# Designing a nanobody against a bacterial nucleotidyltransferase domain-containing protein

Target sequence: MIDLDEKHFEQIRSILEAIVPGARVLAFGSRVSGKAGKYSDLDLAVDAGRKLSLSELGRLKEAFSESDLPFLVDVIDWNDTEDYFRRIIAAKAVEIRSPTGLKHVSSSG

Starting nanobody, numbered sequentially along the chain: EVQLVESGGGTVQPGGSLRLSCEVSGTDVGRVISGWDRQAPGKQRELVATIFRSGSTNYADSVKGRFAISRDKDKNTVYLEMNNLKPEDTAVYYCDVIYPDPSTGLFERSWGQGTQVTVSS

Backbone model:
Amino acid sequence: MIDLDEKHFEQIRSILEAIVPGARVLAFGSRVSGKAGKYSDLDLAVDAGRKLSLSELGRLKEAFSESDLPFLVDVIDWNDTEDYFRRIIAAKAVEIRSPTGLKHVSSSG
Amino acid sequence: EVQLVESGGGTVQPGGSLRLSCEVSGTDVGRVISGWDRQAPGKQRELVATIFRSGSTNYADSVKGRFAISRDKDKNTVYLEMNNLKPEDTAVYYCDVIYPDPSTGLFERSWGQGTQVTVSS
Repeated sequence: MIDLDEKHFEQIRSILEAIVPGARVLAFGSRVSGKAGKYSDLDLAVDAGRKLSLSELGRLKEAFSESDLPFLVDVIDWNDTEDYFRRIIAAKAVEIRSPTGLKHVSSSG
Repeated sequence: EVQLVESGGGTVQPGGSLRLSCEVSGTDVGRVISGWDRQAPGKQRELVATIFRSGSTNYADSVKGRFAISRDKDKNTVYLEMNNLKPEDTAVYYCDVIYPDPSTGLFERSWGQGTQVTVSS
């Protein structure tokens, strides 16, 4: 499970839907390892099935920066990440958004 | 309710220029992320240009150096100047804005209906 308030998850989901609709999104780092504090960063890997453009990545970073979330959101492009790091992420990541096409997102806080 | 109306499209020969306009209502262009997407027949929608709240800009590689995004806060309008147009630029161009709903903090993306740009001899 991810250590994340439901209200903050809704804000995060709204940003992801606005900018990268249909992308698979994985949370990793302290908020999935049980070591998170209230203000710990949230680490997200975005998997759109292709490399994100610089504009797409920039929009994500700007939107998270302009949100009223009480913590920083660090975003990386899954498809522009080295294999060794993807394996580290995948070992403990929590999928917070499934690829689109069906209603597979049954997230709970 | 945010609404966007694109205009300025048309048919132009290769090497020509067009200036697209996007009139925005319901939000302030100085407070949102704004941009232009395009969709050619049979292709996926492609993000072409973004102007951020700071005024900084970002472009797709395919248009960098040829297209320029800007905004006019007095007219609440976003522009795309397109120069040295190529047949590959033929598409419907859509203006978009990304903004948080001030009451909920949830982000939304709004689009216009699009304006056709056709580059052909």

None of these binders has been made or tested, so every structure and binding effect described here is a prediction.

## The CDR1, CDR2 and CDR3 contacts

Round 1 makes the changes I33Y/F107M. The binder's Ile33, in CDR1, rests against the target's Arg59, Glu62 and Ala63. Phe107, in CDR3, lies on the target's Ser14, Ile15, Ala63 and Ser67, and its backbone hydrogen-bonds to Ser14. The variant is a much poorer predicted binder, with no reliable pose. Tyrosine may crowd its site, or methionine may be a poor substitute for a flat ring, but the pair cannot be separated.

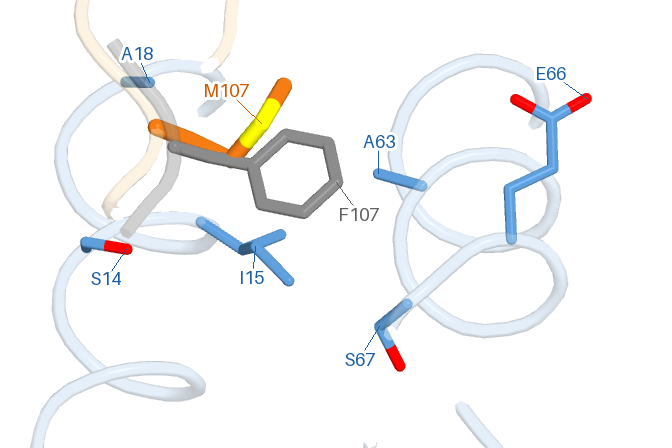
F107M near the target's Ser14, Ile15, Ala63 and Ser67, with the old side chain gray, the new one orange and target residues blue. In every panel, a dashed line is a polar contact in that particular model; the discussion ignores those that don't recur across predictions.

Round 2 tries R53D in CDR2, where Arg53 leans on the target's Glu66 and forms a salt bridge with it. Predicted binding is far weaker, and the nanobody can no longer be placed with confidence. The likely cause is charge reversal, since aspartate would face the acidic Glu62 and Glu66.

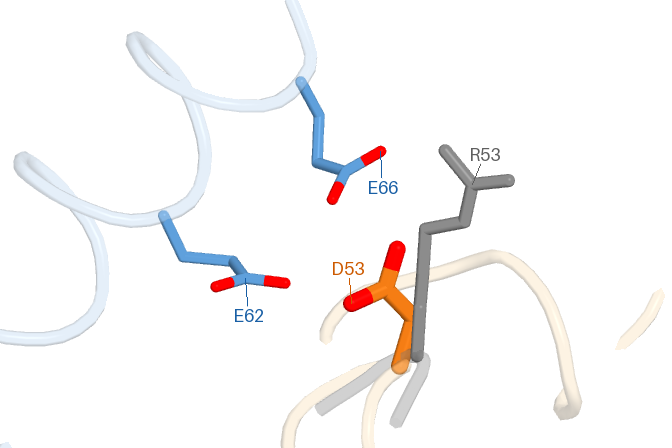
R53D with the target's Glu62 and Glu66.

Round 3 pairs F52Y/D96E. Phe52 of CDR2 covers the target's helical Gly58, Arg59 and Glu62, while Asp96 of CDR3 forms a salt bridge with Arg59. The modelled interaction is about as strong as before, so the starting design remains the incumbent. Tyr52 keeps the ring contacts and adds a hydrogen bond to the backbone of the target's Ser55, and Glu96 keeps the bridge. The binder's framework Leu47 loses touch with the target's Glu56. Both changes preserve the original chemistry, which probably explains the tie.

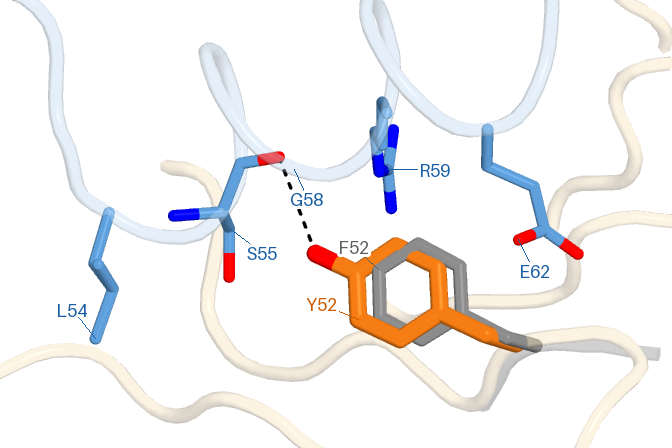
F52Y with the target's Ser55, Gly58, Arg59 and Glu62.

In round 4, F52E replaces that same ring over Gly58, Arg59 and Glu62 with an acid. This design is far inferior by the score and has no dependable pose. Glycine leaves a patch of helix exposed that a ring can cover well. Glutamate probably gives up that cover, and it risks repelling the target's Glu62.

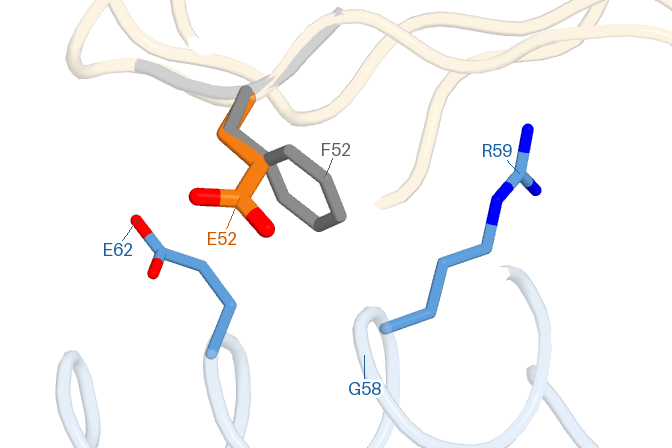
F52E laid onto the incumbent's pose, with the target's Gly58, Arg59 and Glu62.

Round 5 applies F107N on its own to the ring that spans the target's Ser14, Ile15, Ala63 and Ser67. The modelled interaction gets much weaker, and the binding geometry becomes uncertain. Phenylalanine ties two helical stretches of the target together, and a small polar amide probably cannot supply the same hydrophobic surface.

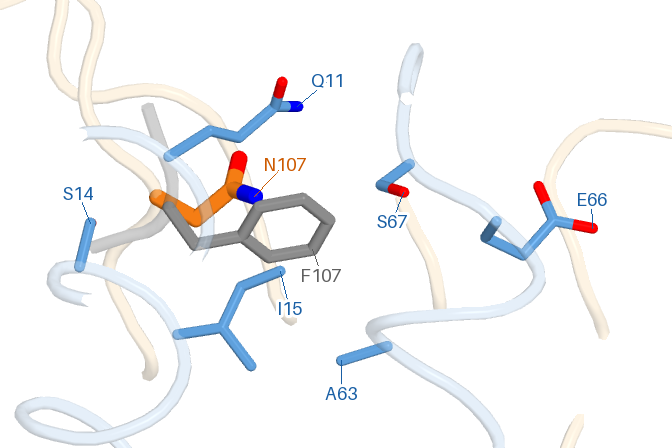
F107N with the target's Ser14, Ile15, Ala63 and Ser67.

## Around the target's Arg59

Round 6 introduces G35K in CDR1, where Gly35 only grazes the target's Arg59. The result is expected to be a far weaker binder, and no convincing complex emerges. Glycine may matter for the room it leaves, as any side chain here could intrude on Arg59. Lysine would also bring a like charge.

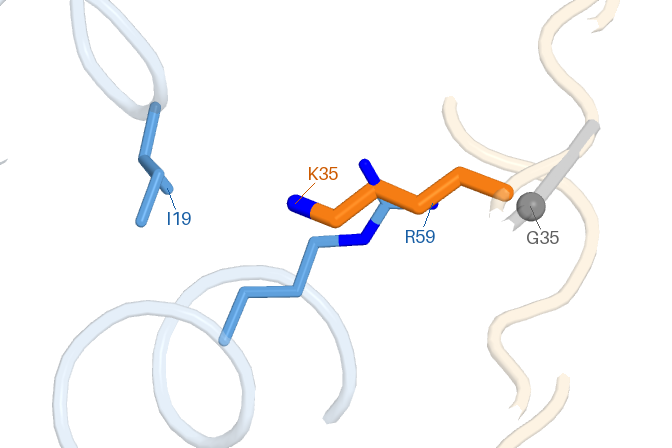
G35K laid onto the incumbent's pose, with the target's Ile19 and Arg59.

Round 7 combines G35R/T50N. Alongside Gly35's glancing contact, Thr50 of CDR2 both presses against the target's Arg59 and hydrogen-bonds to it. Predicted binding is again much weaker, with the pose left unresolved. Arginine plausibly brings the same crowding and repulsion as lysine, so the effect of Asn50 remains unknown.

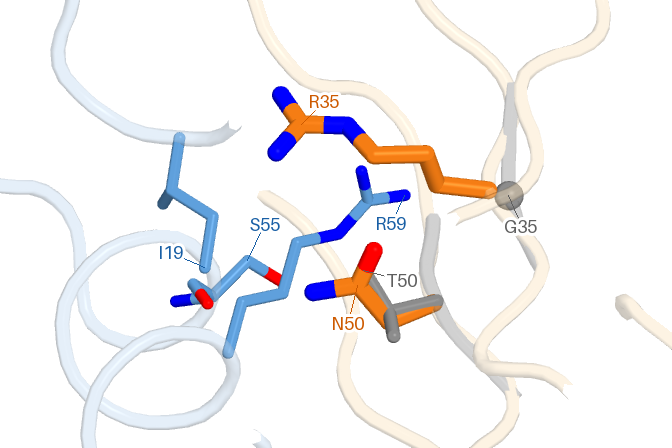
G35R/T50N laid onto the incumbent's pose, with the target's Ile19, Ser55 and Arg59.

Round 8 tests S34R/F52W. Ser34 of CDR1 just brushes the target's Arg59, and Phe52 sits over Gly58, Arg59 and Glu62. By the score, the variant is greatly inferior, and its placement is unreliable. Extra positive charge near Arg59 could be responsible, as could a ring system too large for position 52.

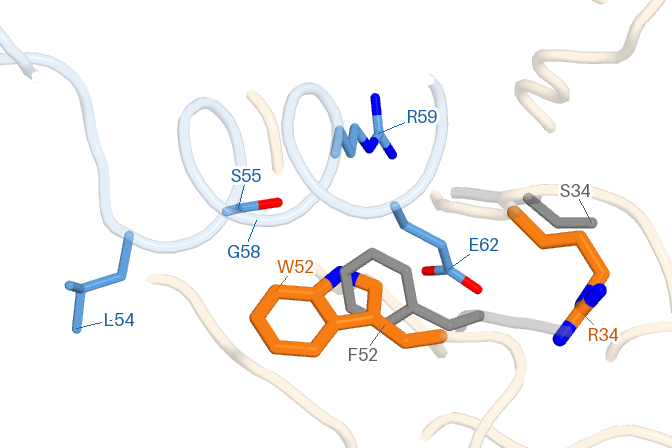
S34R/F52W with the target's Ser55, Gly58, Arg59 and Glu62.

Round 9 brings I33V/S56R. Ile33 touches the target's Arg59, Glu62 and Ala63, whereas the binder's Ser56, in CDR2, has no lasting contact. Predicted binding is essentially unchanged, and the incumbent stays. Val33 keeps Arg59 and Glu62 but no longer reaches Ala63, and Arg56 finds no steady partner. The binder's Pro100 and Phe107 both pick up contact with the target's Glu66. Valine branches next to the backbone as isoleucine does, which may be why it is tolerated.

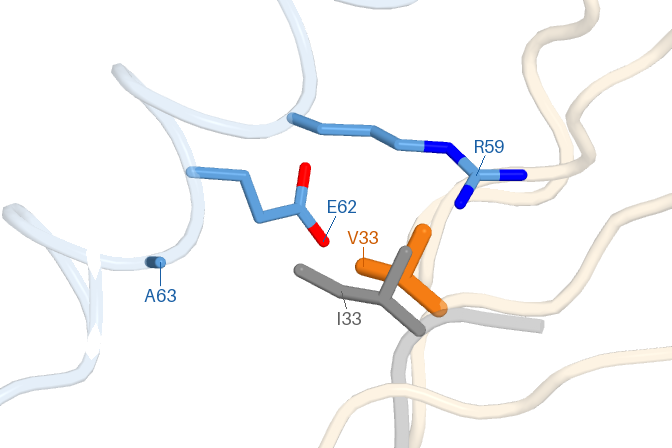
I33V with the target's Arg59, Glu62 and Ala63.

Round 10 makes two hydrophobic swaps, I33L/I98M. Both isoleucines flank the target's Arg59, with Ile33 also meeting Glu62 and Ala63, and Ile98 of CDR3 meeting Ile19. The design is a far poorer predicted binder and lacks a trustworthy pose. Greasiness alone is apparently not enough. The compact, branched shape may matter at one or both positions.

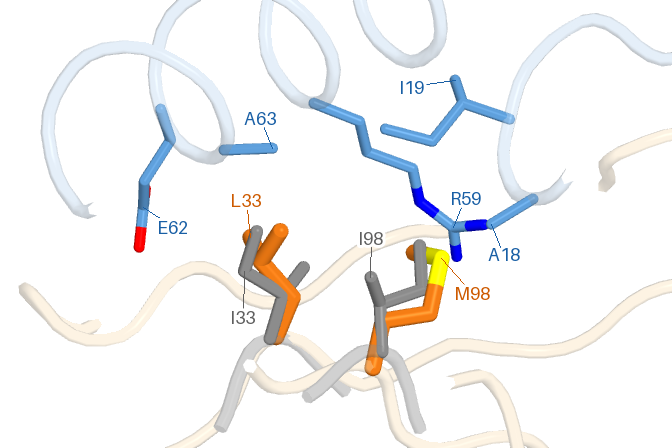
I33L/I98M with the target's Ile19, Arg59, Glu62 and Ala63.

## CDR3 and the rim of the interface

Round 11 tries G30D/E108Y. Gly30 of CDR1 makes no steady contact with the target, and Glu108 of CDR3 only skims its Ala18. Predicted binding is much stronger, and this design becomes the incumbent. Asp30 still has no steady partner and Tyr108 still only skims Ala18, so the contacts do not explain the gain. The changes might steady the loops, or help by removing an acid from CDR3, but neither can be credited alone.

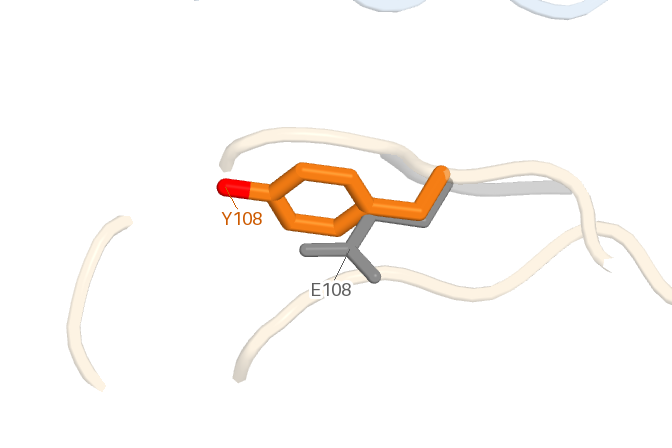
E108Y, with no target residue close enough to be drawn.

Building on that design, round 12 adds S54T/I98E. The binder's Ser54, in CDR2, lightly touches the target's Glu62, and Ile98 nestles against Ile19 and Arg59. The modelled interaction gets far weaker, with no clear pose. An acid beside Arg59 looks attractive, but it would put a charge against the nonpolar Ile19. That seems the likelier culprit, though Thr54 is not tested separately.

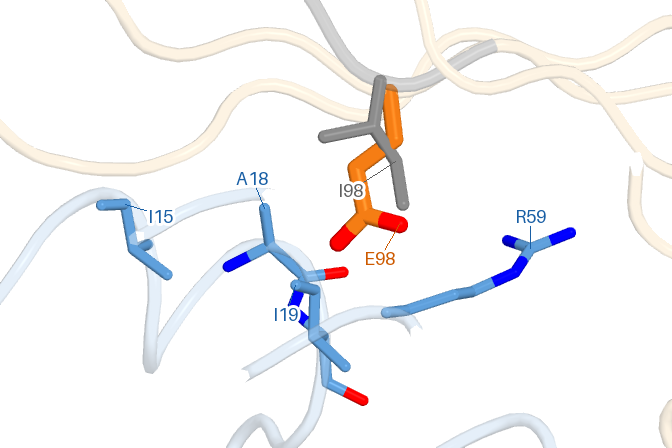
I98E laid onto the incumbent's pose, with the target's Ile15, Ala18, Ile19 and Arg59.

Round 13 makes the single change P100K, at a CDR3 proline with no steady target contact in the incumbent. The variant is a better predicted binder and takes over as incumbent, now carrying G30D/P100K/E108Y. Lys100 lies against the target's loop residue Asp68, forms a salt bridge with it and hydrogen-bonds to the backbone of Glu66. The binder's Leu47 lets go of the target's Glu56. The gain probably comes from a long, positive side chain reaching an acid that the binder had left unused.

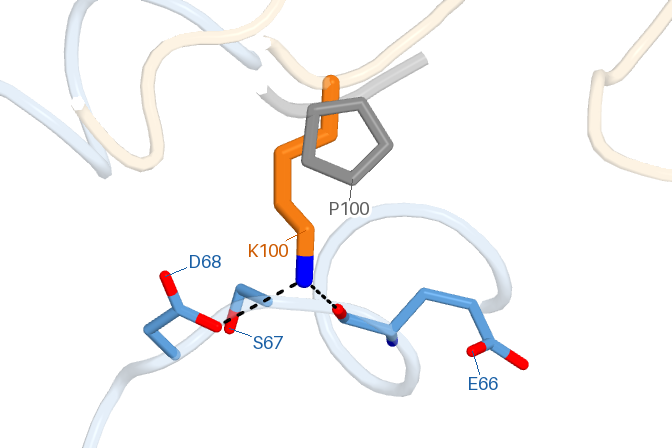
P100K with the target's Glu66, Ser67 and Asp68.

Round 14 tests D96Y/F107I, replacing both the salt bridge to the target's Arg59 and the ring on Ser14, Ile15, Ala63 and Ser67. This design is expected to be a much weaker binder, and its pose is in doubt. Tyrosine cannot offer Arg59 a negative charge, and isoleucine lacks phenylalanine's broad face. Either loss could be enough.

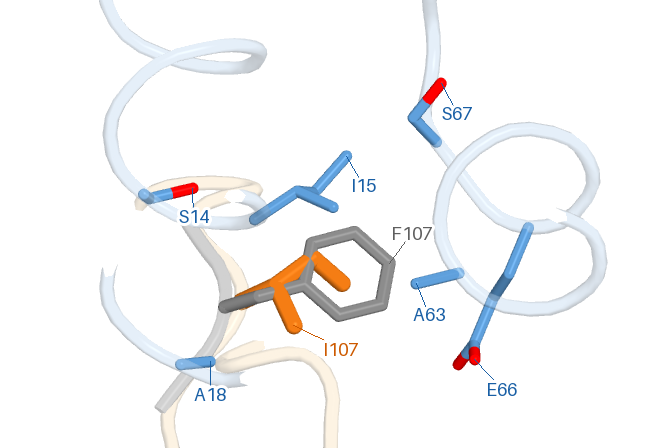
F107I with the target's Ser14, Ile15, Ala63 and Ser67.

## The central helix and its neighbours

Round 15 combines F52Y/T104S. Phe52 covers the target's Gly58, Arg59 and Glu62, while Thr104 of CDR3 scarcely meets Gln11. The variant is level with the incumbent by the score and is not carried forward. Tyr52 again holds the ring contacts and hydrogen-bonds to the backbone of the target's Ser55, and Ser104 stays marginal. An added hydrogen bond need not pay, perhaps because the hydroxyl must give up water to make it.

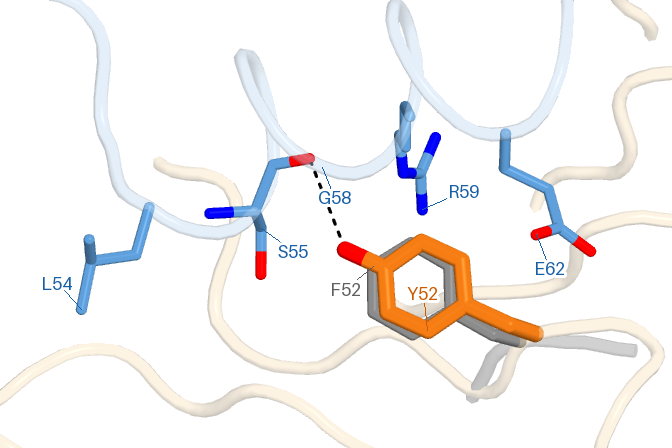
F52Y with the target's Ser55, Gly58, Arg59 and Glu62.

Round 16 puts a neutral side chain, G35N, where glycine grazes the target's Arg59. Predicted binding is far weaker. Asn35 itself hardly touches Arg59, but that arginine loses its hydrogen bond with the binder's Thr50 and its salt bridge with Asp96. Leu47 also comes away from the target's Ser55. Since asparagine is uncharged, lack of space is the simplest explanation covering all the substitutions at position 35.

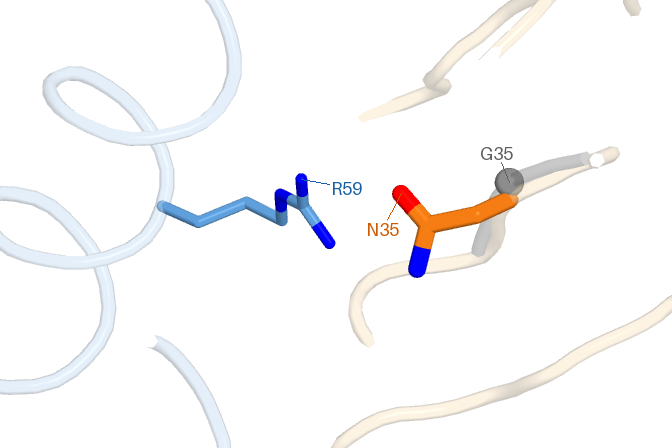
G35N with the target's Arg59.

Round 17 tries R53K/Y108F. In the incumbent, Arg53 rests on and forms a salt bridge with the target's Glu66, and its backbone hydrogen-bonds to Glu62. Tyr108 only skims Ala18. The modelled interaction hardly shifts, so the incumbent is kept. Lys53 retains those contacts and also leans on Glu62, while Phe108 remains peripheral. Taken with R53D, this suggests that positive charge is what counts at position 53. The hydroxyl at 108 appears dispensable.

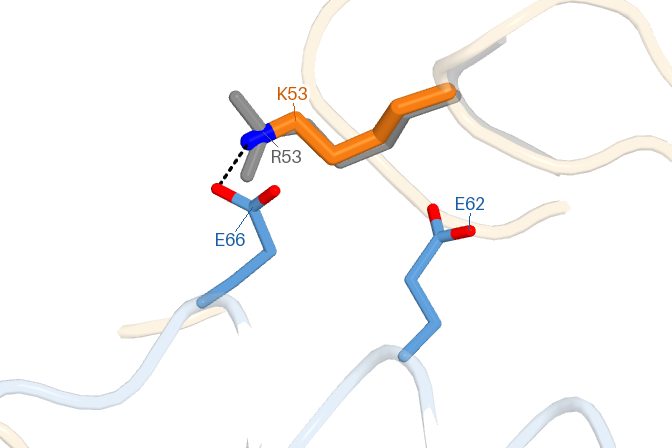
R53K with the target's Glu62 and Glu66.

Round 18 pairs D96G/L106W. Asp96 provides the salt bridge to the target's Arg59, and Leu106 of CDR3 lies along the helical Glu10, Gln11 and Ser14. The variant is a much poorer predicted binder. Gly96 has no steady contact, Trp106 keeps Glu10 and Ser14 but loses Gln11, and Phe107 stops resting on Ser14. The missing bridge is a plausible cause, though the bulky tryptophan may also push CDR3 out of place.

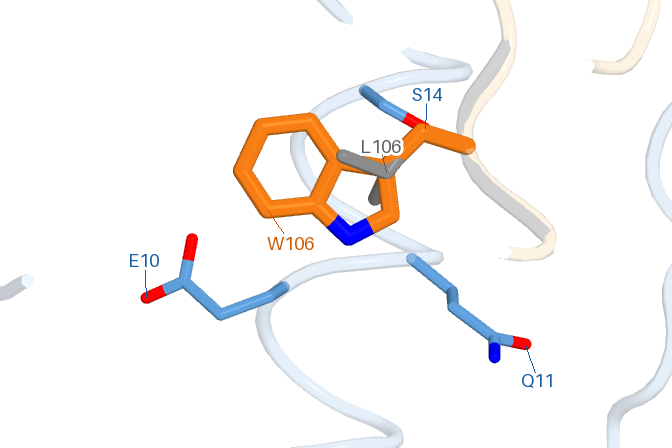
L106W with the target's Glu10, Gln11 and Ser14.

## What the target wants from a binder

The best design overall comes from round 13 and carries G30D/P100K/E108Y. It is expected to be a far stronger binder than the starting nanobody, and its interface is modelled with confidence.

Final sequence: EVQLVESGGGTVQPGGSLRLSCEVSGTDVDRVISGWDRQAPGKQRELVATIFRSGSTNYADSVKGRFAISRDKDKNTVYLEMNNLKPEDTAVYYCDVIYKDPSTGLFYRSWGQGTQVTVSS

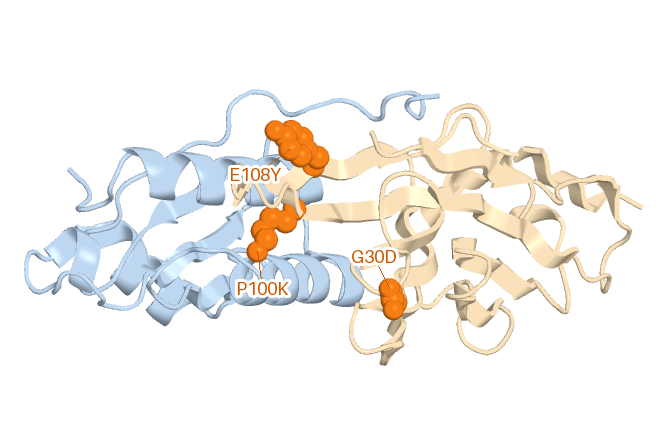
The final complex, with the target pale blue, the binder pale orange and side chains that differ from the start as orange spheres.

The predictions favor a close fit around the target's Arg59. On the binder, that means an acid at 96, the hydrogen bond from Thr50, phenylalanine or tyrosine at 52, isoleucine or valine at 33, and isoleucine at 98. Position 35 is best left as glycine, apparently to leave room for this arrangement.

They also favor phenylalanine at 107, spanning the target's Ile15 and Ala63, with Leu106 beside it. Toward the target's acidic edge they favor positive charge: arginine or lysine at 53 for Glu66, and lysine at 100 for Asp68. Asp30 and an aromatic residue at 108 are worth keeping together, although their predicted benefit is unexplained.

The changes to avoid are a side chain at 35, an acid at 52 or 53, and loss of the ring at 107. Removing the acid at 96 or replacing Ile98 also looks risky, though those changes appear only in pairs.